# Mutating a nanobody against a bacterial uracil-DNA glycosylase-like protein

The target is a bacterial uracil-DNA glycosylase-like domain-containing protein.

Target sequence: MRTLPDHLRKGMKLVIGGCNPSVSSVRVGHYYAGRGNEFWPILYESGVVPEPFDYHDDRRVIEFGIGLTDLVKRPTKGVEELKREDFAEGRIVLSQKLEEFAPHVVAFNGKLTYEQFAQRRCKYGIQKELLYGARVYVLPSTSGANNKFKNEKLLHFRKLAKLVAKVEKTREVQAN

Starting nanobody, numbered sequentially along its chain: EVQLVESGGGLVQAGGSLRLSCVASGILSDDVRHAWYRQPPGNERDWVATIEDDDTNYADSVKGRFTVSRDNAKNTLYLQMNSLEPEDTATYYCWDSWDHIWGQGTLVTVSS

Modelled complex:
């Protein structure tokens, strides 16, 4: 099955996990390449990345300690085409990846993504429970199907950027 | 087993209105995404409307004419369709992001 490869390295400051790749993103070969997807502009405007990236730059985020993955690797037109078995398999595989790569912060792109991963309902924002020692943030989805105002999405990505900076600062102090 | 059952479809003249219902066998929750889709005869299934955390979103083709809502006490999702056009003819399906299931659909036919 053709899909997008993970961009993961051990000890990254942030890993962002989406629900699954779109068929258009897989055809192009890059994360969040669908028309109307707001991911890359928001990532820059929020300060999560220091440069204005587009989807062609998806492999370059690892240079800034940021990884990309998905809960489910099977591509679909929309998330409604996924099956329960996809999520069951994805939970196991993503858990193994997060344990192995041990990111400092994990962000889920979309409430649906986190709910299917954790098997619990949630609110956007910082979650109470750690995930293999990582802080967890739940973001509003950046897909075109989520038509929330850009400012609400941007607010959450800015809060994520602040969380990541705080976690990195704390780790620098403890390392000294 | 959680099920979704749509009802309220039928034949209506252009300019008319219908209210579709989708009864869930489980408990509806505000933080679960619920949606309506439609499949016109001979075509792919298209997104119509979504509700999550009381936020609603609509496809451009139905904005201002359709309203999605839910009544958690009745475990029912609604789609109010006003100013119907022949292009709205389709089988309408409800969908639930938590259980990741579809209903059987209800046919809406809009005559000119």
């Amino acid at each position: 099955m053709r899909t997008l490869p993970d961009h993961l390295r051990k000890g990254m400051k942030l890993v962002i996990g989406g629900c699954n790749p779109s068929v258009s993103s897989v055809r192009v070969g890059h994360y969040y390449a669908g028309r109307g997807n707001e991911f890359w502009p928001i990532l820059y405007e929020s300060g999560v990345v220091p440069e204005p990236f587009d989807y062609h730059d998806d492999r370059r985020v690892i240079e800034f300690g940021i990884g990309l993955t998905d809960l489910v690797k099977r591509p679909t037109k929309g998330v409604e085409e996924l099956k329960r078995e996809d999520f069951a398999e994805g939970r196991i595989v993503l858990s193994q990846k997060l344990e192995e790569f041990a990111p400092h912060v994990v962000a889920f792109n979309g409430k649906l993504t986190y709910e299917q991963f954790a098997q619990r309902r949630c609110k956007y924002g910082i979650q109470k429970e750690l995930l293999y020692g990582a802080r967890v943030y739940v973001l509003p989805s950046t897909s075109g199907a989520n038509n929330k105002f850009k400012n609400e999405k941007l607010l959450h990505f800015r809060k994520l950027a602040k969380l990541v900076a705080k976690v990195e600062k704390t780790r620098e102090v403890q390392a000294n | 087993e959680v099920q979704l059952v749509e009802s309220g479809g039928g034949l209506v003249q252009a300019g008319g209105s219908l209210r579709l219902s989708c009864v869930a066998s489980g408990i509806l929750s505000d933080d679960v995404r619920h949606a309506w889709y439609r499949q016109p005869p001979g075509n792919e299934r298209d997104w119509v409307a979504t509700i999550e955390d009381d936020d609603t979103n609509y496809a451009d083709s139905v904005k201002g004419r359709f309203t999605v809502s839910r009544d958690n006490a009745k475990n029912t999702l609604y789609l109010q369709m006003n100013s119907l056009e022949p292009e709205d003819t389709a089988t309408y399906y409800c969908w639930d992001s938590w259980d990741h299931i579809w209903g059987q659909g209800t046919l809406v036919t809009v005559s000119s």

Every structure and effect on binding here is a computed guess, presumably a reasonable one, rather than a measurement.

## 1. N57D

The binder's N57, in CDR2, rests against target N147. What happens when its amide becomes a carboxylate?

Prediction: N57D is predicted to weaken binding greatly, so the starting design remains the template, the best design so far. The mutant has no reliable bound pose. Since the two side chains are similar in shape, the negative charge is the likely cause.

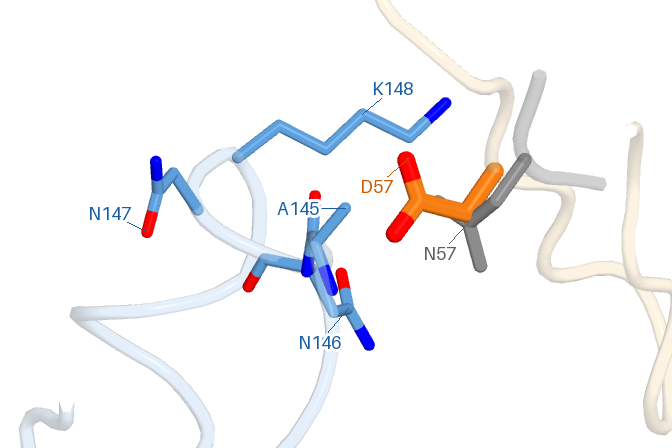
N57D beside target A145, N146, N147 and K148, with the old side chain gray, the new one orange and target residues blue. In every panel, a dashed line is a polar contact in that particular model; some don't hold up in repeat predictions, and the text doesn't count them.

## 2. H100F

In CDR3, H100 lies against target L82 and F87 and hydrogen-bonds to the backbone of V79 and L82. How does a nonpolar ring fare here?

Prediction: H100F is expected to enhance affinity and joins the template. F100 gives up the hydrogen bonds, keeps L82 and F87, and reaches target L112 and Q116. This largely hydrophobic patch seems to value nonpolar contact above those bonds.

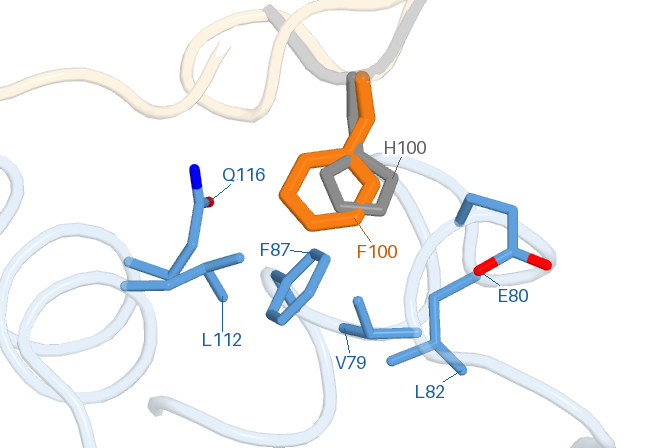
H100F among target V79, L82, F87, L112 and Q116.

## 3. S97R

S97 in CDR3 contacts target L112 and forms a backbone hydrogen bond with Q116. What does a long, positive arginine do in its place?

Prediction: Binding is predicted to weaken, and the template keeps serine. R97 retains both contacts and adds a salt bridge to target E115. Accommodating its bulk and charge may cost more than the bridge returns.

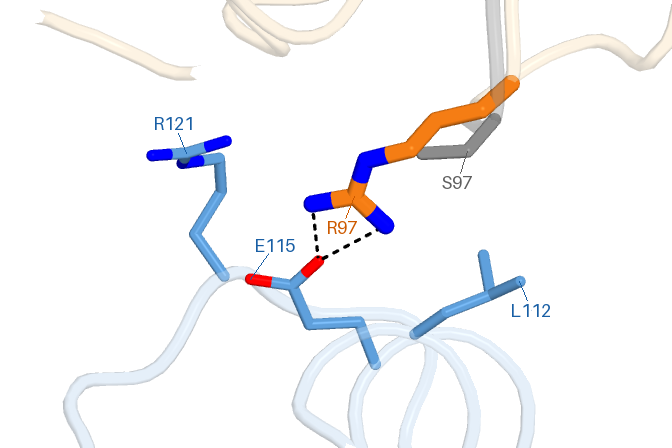
S97R with target L112, E115 and R121.

## 4. F100M

The template's F100 touches target L82, F87, L112 and Q116. What follows from trading this CDR3 ring for a flexible methionine?

Prediction: F100M is predicted to strengthen binding and is carried forward. M100 keeps only L82 and F87, so added contact does not explain the gain. A pliable hydrophobic chain may simply fit this patch more comfortably.

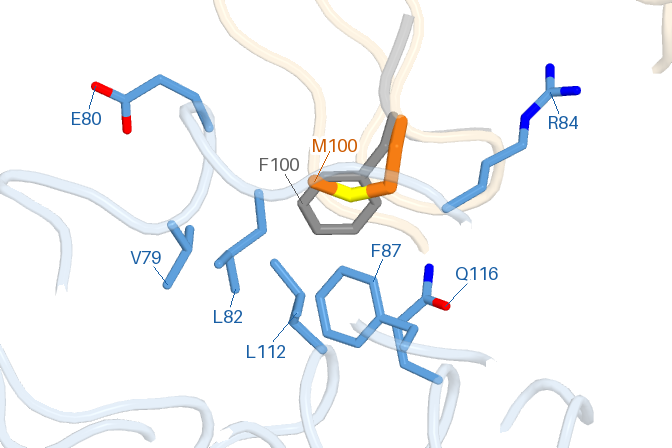
F100M among target L82, R84, F87, L112 and Q116.

## 5. D31L

D31 in CDR1 lies against target K111 and R121, close to the similarly charged E115. How does leucine compare?

Prediction: Expected affinity is about the same, and the template stays as it is. L31 touches R121 and makes a backbone hydrogen bond to K111, while CDR2 contacts shift. Relief from repulsion may be offset by placing a greasy group among charged residues.

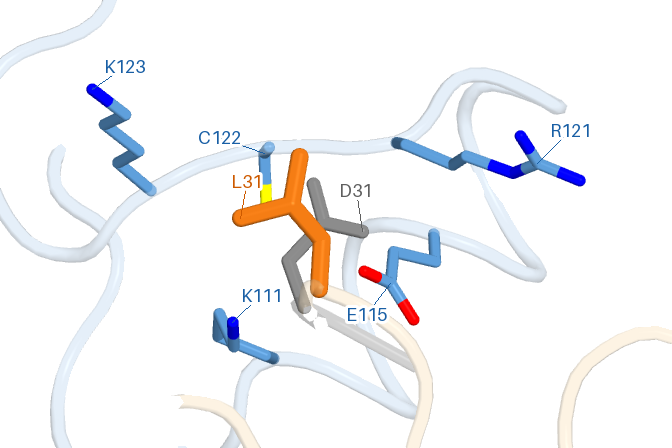
D31L near target K111, E115 and R121.

## 6. R33K

CDR1 residue R33 leans on target L112. What is the effect of lysine, which carries the same charge?

Prediction: R33K is expected to reduce affinity and is not kept. K33 makes no lasting contact with the target, suggesting that arginine's reach or flat guanidinium group supplies something that charge alone cannot.

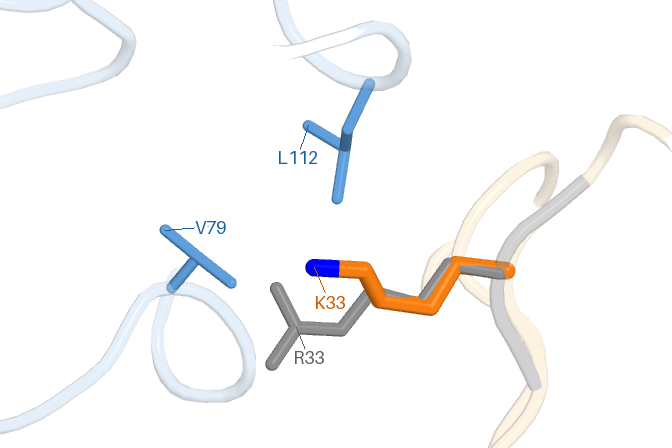
R33K with target V79 and L112.

## 7. R33M

The binder's R33 has a hydrophobic partner in target L112. What happens with an uncharged methionine there?

Prediction: Binding is predicted to weaken sharply, so R33 stays. No dependable complex emerges for this mutant. A nonpolar chain apparently cannot replace arginine, whose shape and charge may both matter.

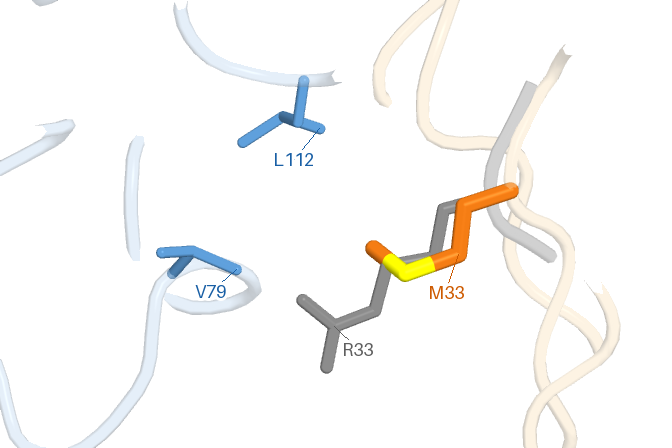
R33M with target V79 and L112.

## 8. I101D

I101 in CDR3 only grazes target R84. How does the design respond to an aspartate facing that positive charge?

Prediction: A large reduction in affinity is expected, and the template retains I101. D101 does form a salt bridge with R84, so the contacts do not explain the loss. Perhaps isoleucine helps hold CDR3 in shape.

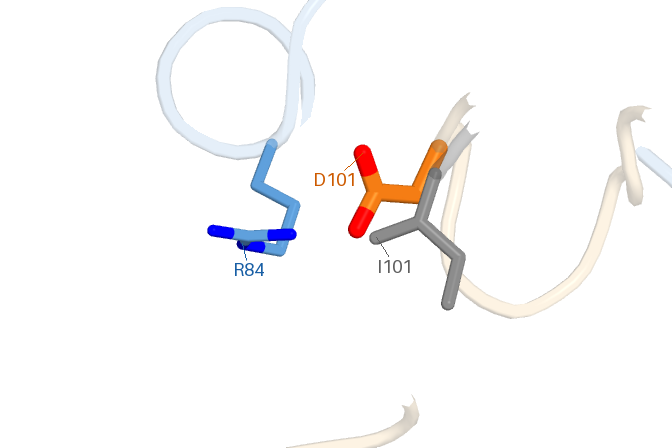
I101D beside target R84.

## 9. W98E

W98 in CDR3 spreads across target E115, Q119, R120 and R121, with a backbone hydrogen bond to Q116. What does glutamate do among these residues?

Prediction: W98E is predicted to weaken binding severely and is discarded. The mutant cannot be placed on the target with confidence. Glutamate probably lacks the broad surface needed to cover these long side chains, and E115 may repel it.

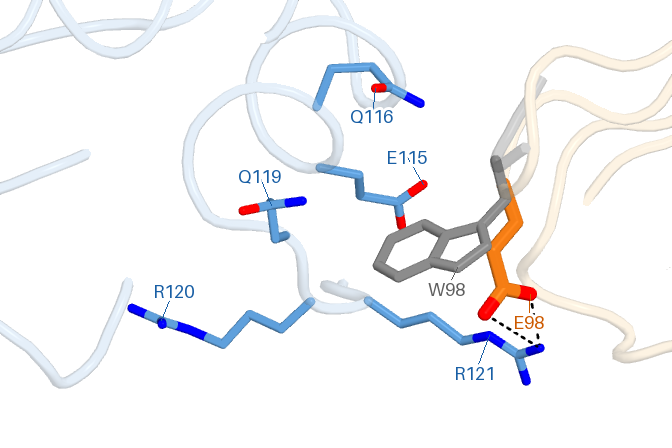
W98E with target E115, Q116, Q119, R120 and R121.

## 10. N57G

In the current template, CDR2 residue N57 just brushes target A145, N146 and N147. What if its side chain is removed?

Prediction: Predicted binding is essentially unchanged, and N57 is retained. G57 still skims N147, while binder D55 trades target F149 for a salt bridge with K148. The asparagine side chain seems to contribute little.

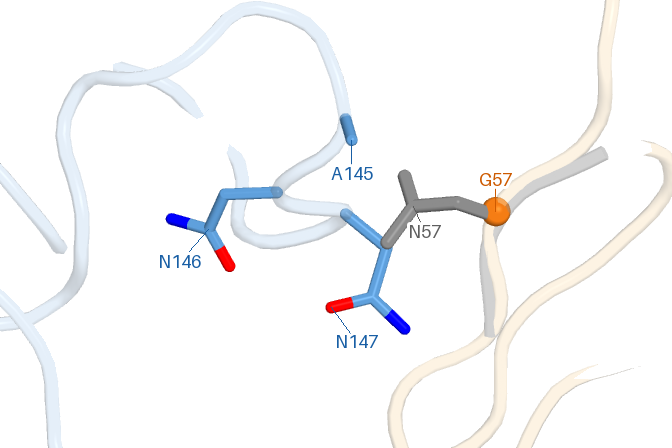
N57G beside target A145, N146 and N147.

## 11. D53W

D53 in CDR2 forms a salt bridge with target K111. How does a large aromatic side chain fare next to this lysine?

Prediction: D53W is expected to reduce affinity greatly, leaving the template unchanged. No trustworthy binding pose results. Loss of the charge pair is a likely cause, possibly compounded by tryptophan's bulk.

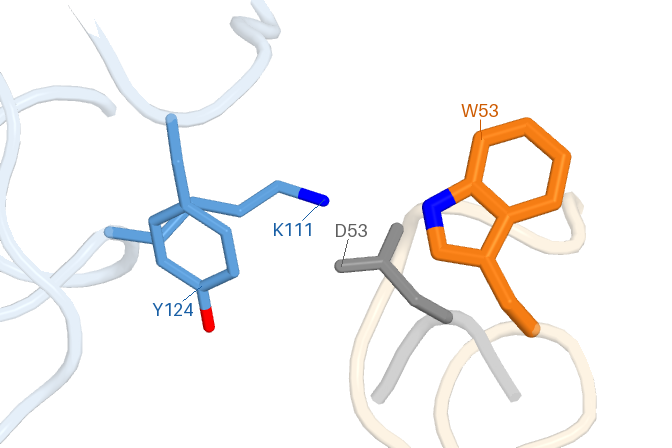
D53W with target K111 and Y124.

## 12. D55R

CDR2 residue D55 rests on target F149, near the negative E152. What comes of reversing its charge?

Prediction: Affinity is expected to stay about level, and the mutation is not adopted. R55 keeps F149 and forms a salt bridge with E152, and binder N57 gains a hydrogen bond to target N146. These polar contacts may be too exposed to water to add much.

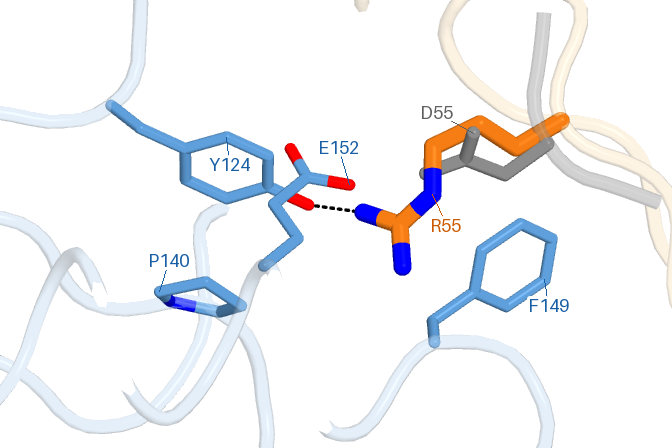
D55R among target Y124, P140, F149 and E152.

## 13. D55N

The same binder residue, D55, touches target F149 and lies close to E152. What does a neutral amide change?

Prediction: D55N is predicted to leave binding much as it was, so D55 remains. N55 holds on to F149 without the like-charge pairing. With negative, positive and neutral residues faring alike, charge seems unimportant here.

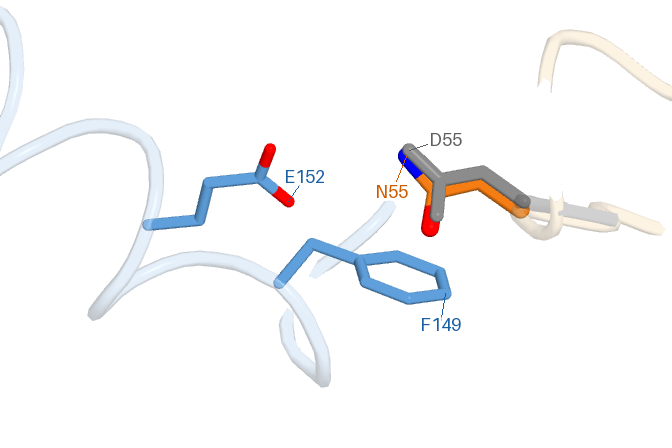
D55N with target F149 and E152.

## 14. D53F

Binder D53 pairs with target K111. What happens with phenylalanine, a smaller aromatic than tryptophan, at this CDR2 position?

Prediction: Binding is again predicted to weaken greatly, and D53 stays. F53 finds no stable target contact, although salt bridges appear from binder D31 to target R121 and from binder E52 to target K111. Both aromatic mutants point to the value of D53's own bridge, though neither separates lost charge from added bulk.

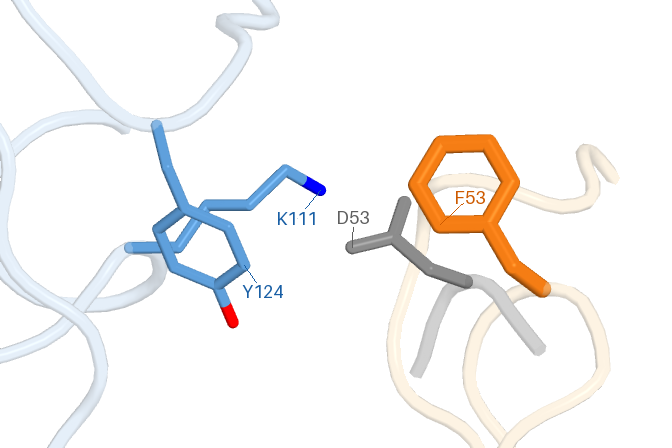
D53F with target K111 and Y124.

## 15. N57Y

N57 in CDR2 makes only glancing contact with the target loop at A145 to N147. What does the larger tyrosine do?

Prediction: No clear change in affinity is expected, and the template keeps N57. Y57 reaches target F149 to no evident benefit. Tolerance of both glycine and tyrosine suggests that aspartate's trouble in the starting design was charge rather than size.

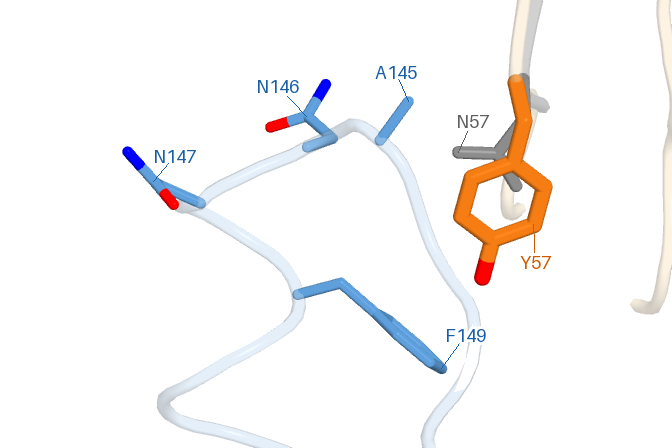
N57Y near target A145, N146, N147 and F149.

## 16. S97R

CDR3 residue S97 still touches target L112 and bonds to Q116 through the backbone. How does arginine fare now that the template carries M100?

Prediction: This time S97R is predicted to weaken binding greatly, and it is dropped. R97 contacts L112 and bridges to target E115, but both it and binder W98 lose their backbone hydrogen bonds to Q116. The larger side chain probably pushes CDR3 out of position.

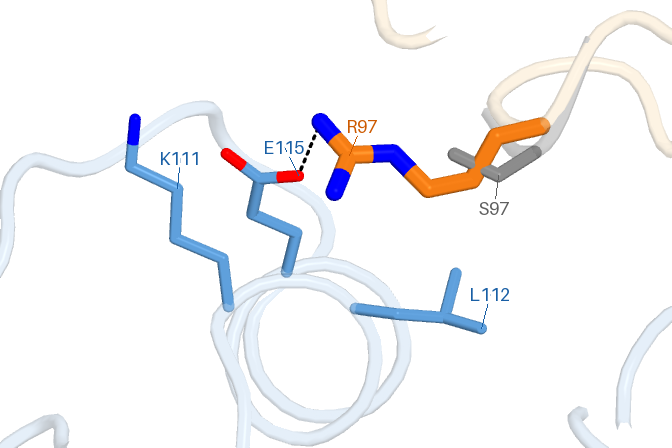
S97R with target K111, L112 and E115.

## 17. D31N

D31 in CDR1 still contacts target K111 and R121, with its charge near E115. What is the effect of a neutral but polar asparagine?

Prediction: D31N is expected to enhance affinity and enters the template. N31 only brushes K111. In CDR2, D55 swaps target F149 for a salt bridge with K148, N57 bonds to the backbone of target N147, and E52 comes near target E115. Given the leucine result, the benefit may come from shedding charge while staying small and polar.

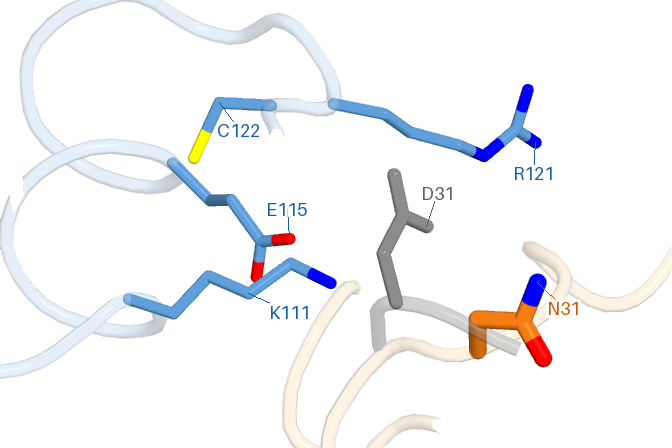
D31N near target K111, E115, R121 and C122.

## 18. D30Q

Next door in CDR1, D30 makes only faint contact with target R121. What happens when it becomes a longer, uncharged glutamine?

Prediction: D30Q is predicted to strengthen binding and is kept. Q30 touches R121 just as lightly, and binder S29 loses its hydrogen bond to that residue, so the contacts leave the gain unexplained.

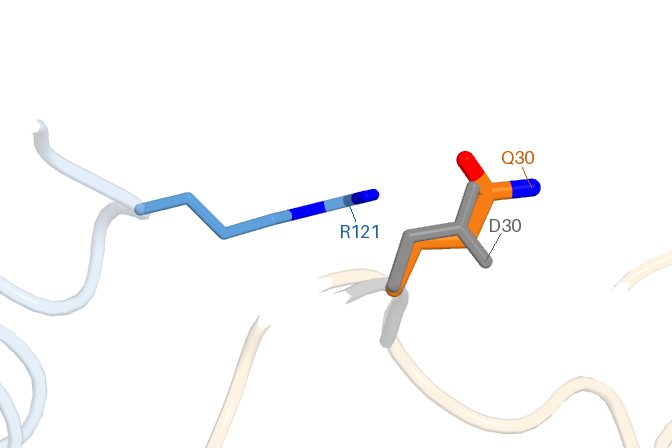
D30Q beside target R121.

## What this target wants from a binder

The best design carries D30Q, D31N and H100M, the last reached by way of phenylalanine. Its interface is modelled with confidence, and it is predicted to bind far more strongly than the starting nanobody.

Final sequence: EVQLVESGGGLVQAGGSLRLSCVASGILSQNVRHAWYRQPPGNERDWVATIEDDDTNYADSVKGRFTVSRDNAKNTLYLQMNSLEPEDTATYYCWDSWDMIWGQGTLVTVSS

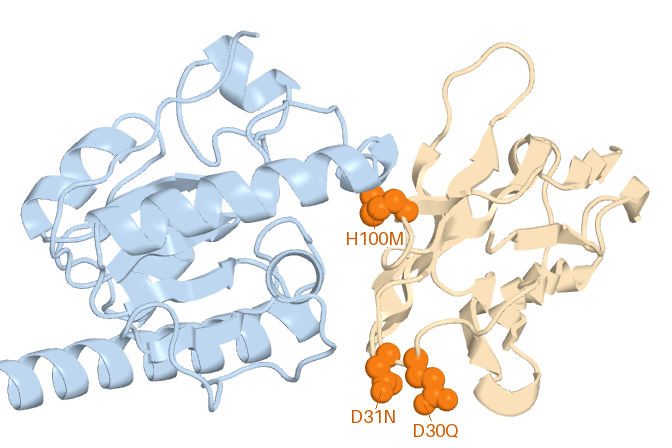
The final complex, with the target pale blue, the binder pale orange and side chains that differ from the start as orange spheres.

The predictions favor an interface built around CDR3. Position 100 suits a hydrophobic side chain against target L82 and F87, with methionine the best of those tried. The broad W98 covers target E115, Q119 and R120, and the small S97 sits against target L112, both making backbone hydrogen bonds to Q116.

Outside CDR3, the predictions favor keeping R33 against target L112 and D53 paired with target K111, with neutral amides at binder positions 30 and 31. Framework residues Y37 and W102 join CDR3's W95 around target E80, and binder E44 pairs with target K77, though none of these was mutated. Binder positions 55 and 57 are fairly tolerant.

The changes predicted to hurt are acidic residues at binder positions 57, 98 and 101, aromatics at 53, arginine at 97, and lysine or methionine at 33. A new salt bridge is not enough on its own: those made by R55, R97 and D101 bring no expected gain in affinity.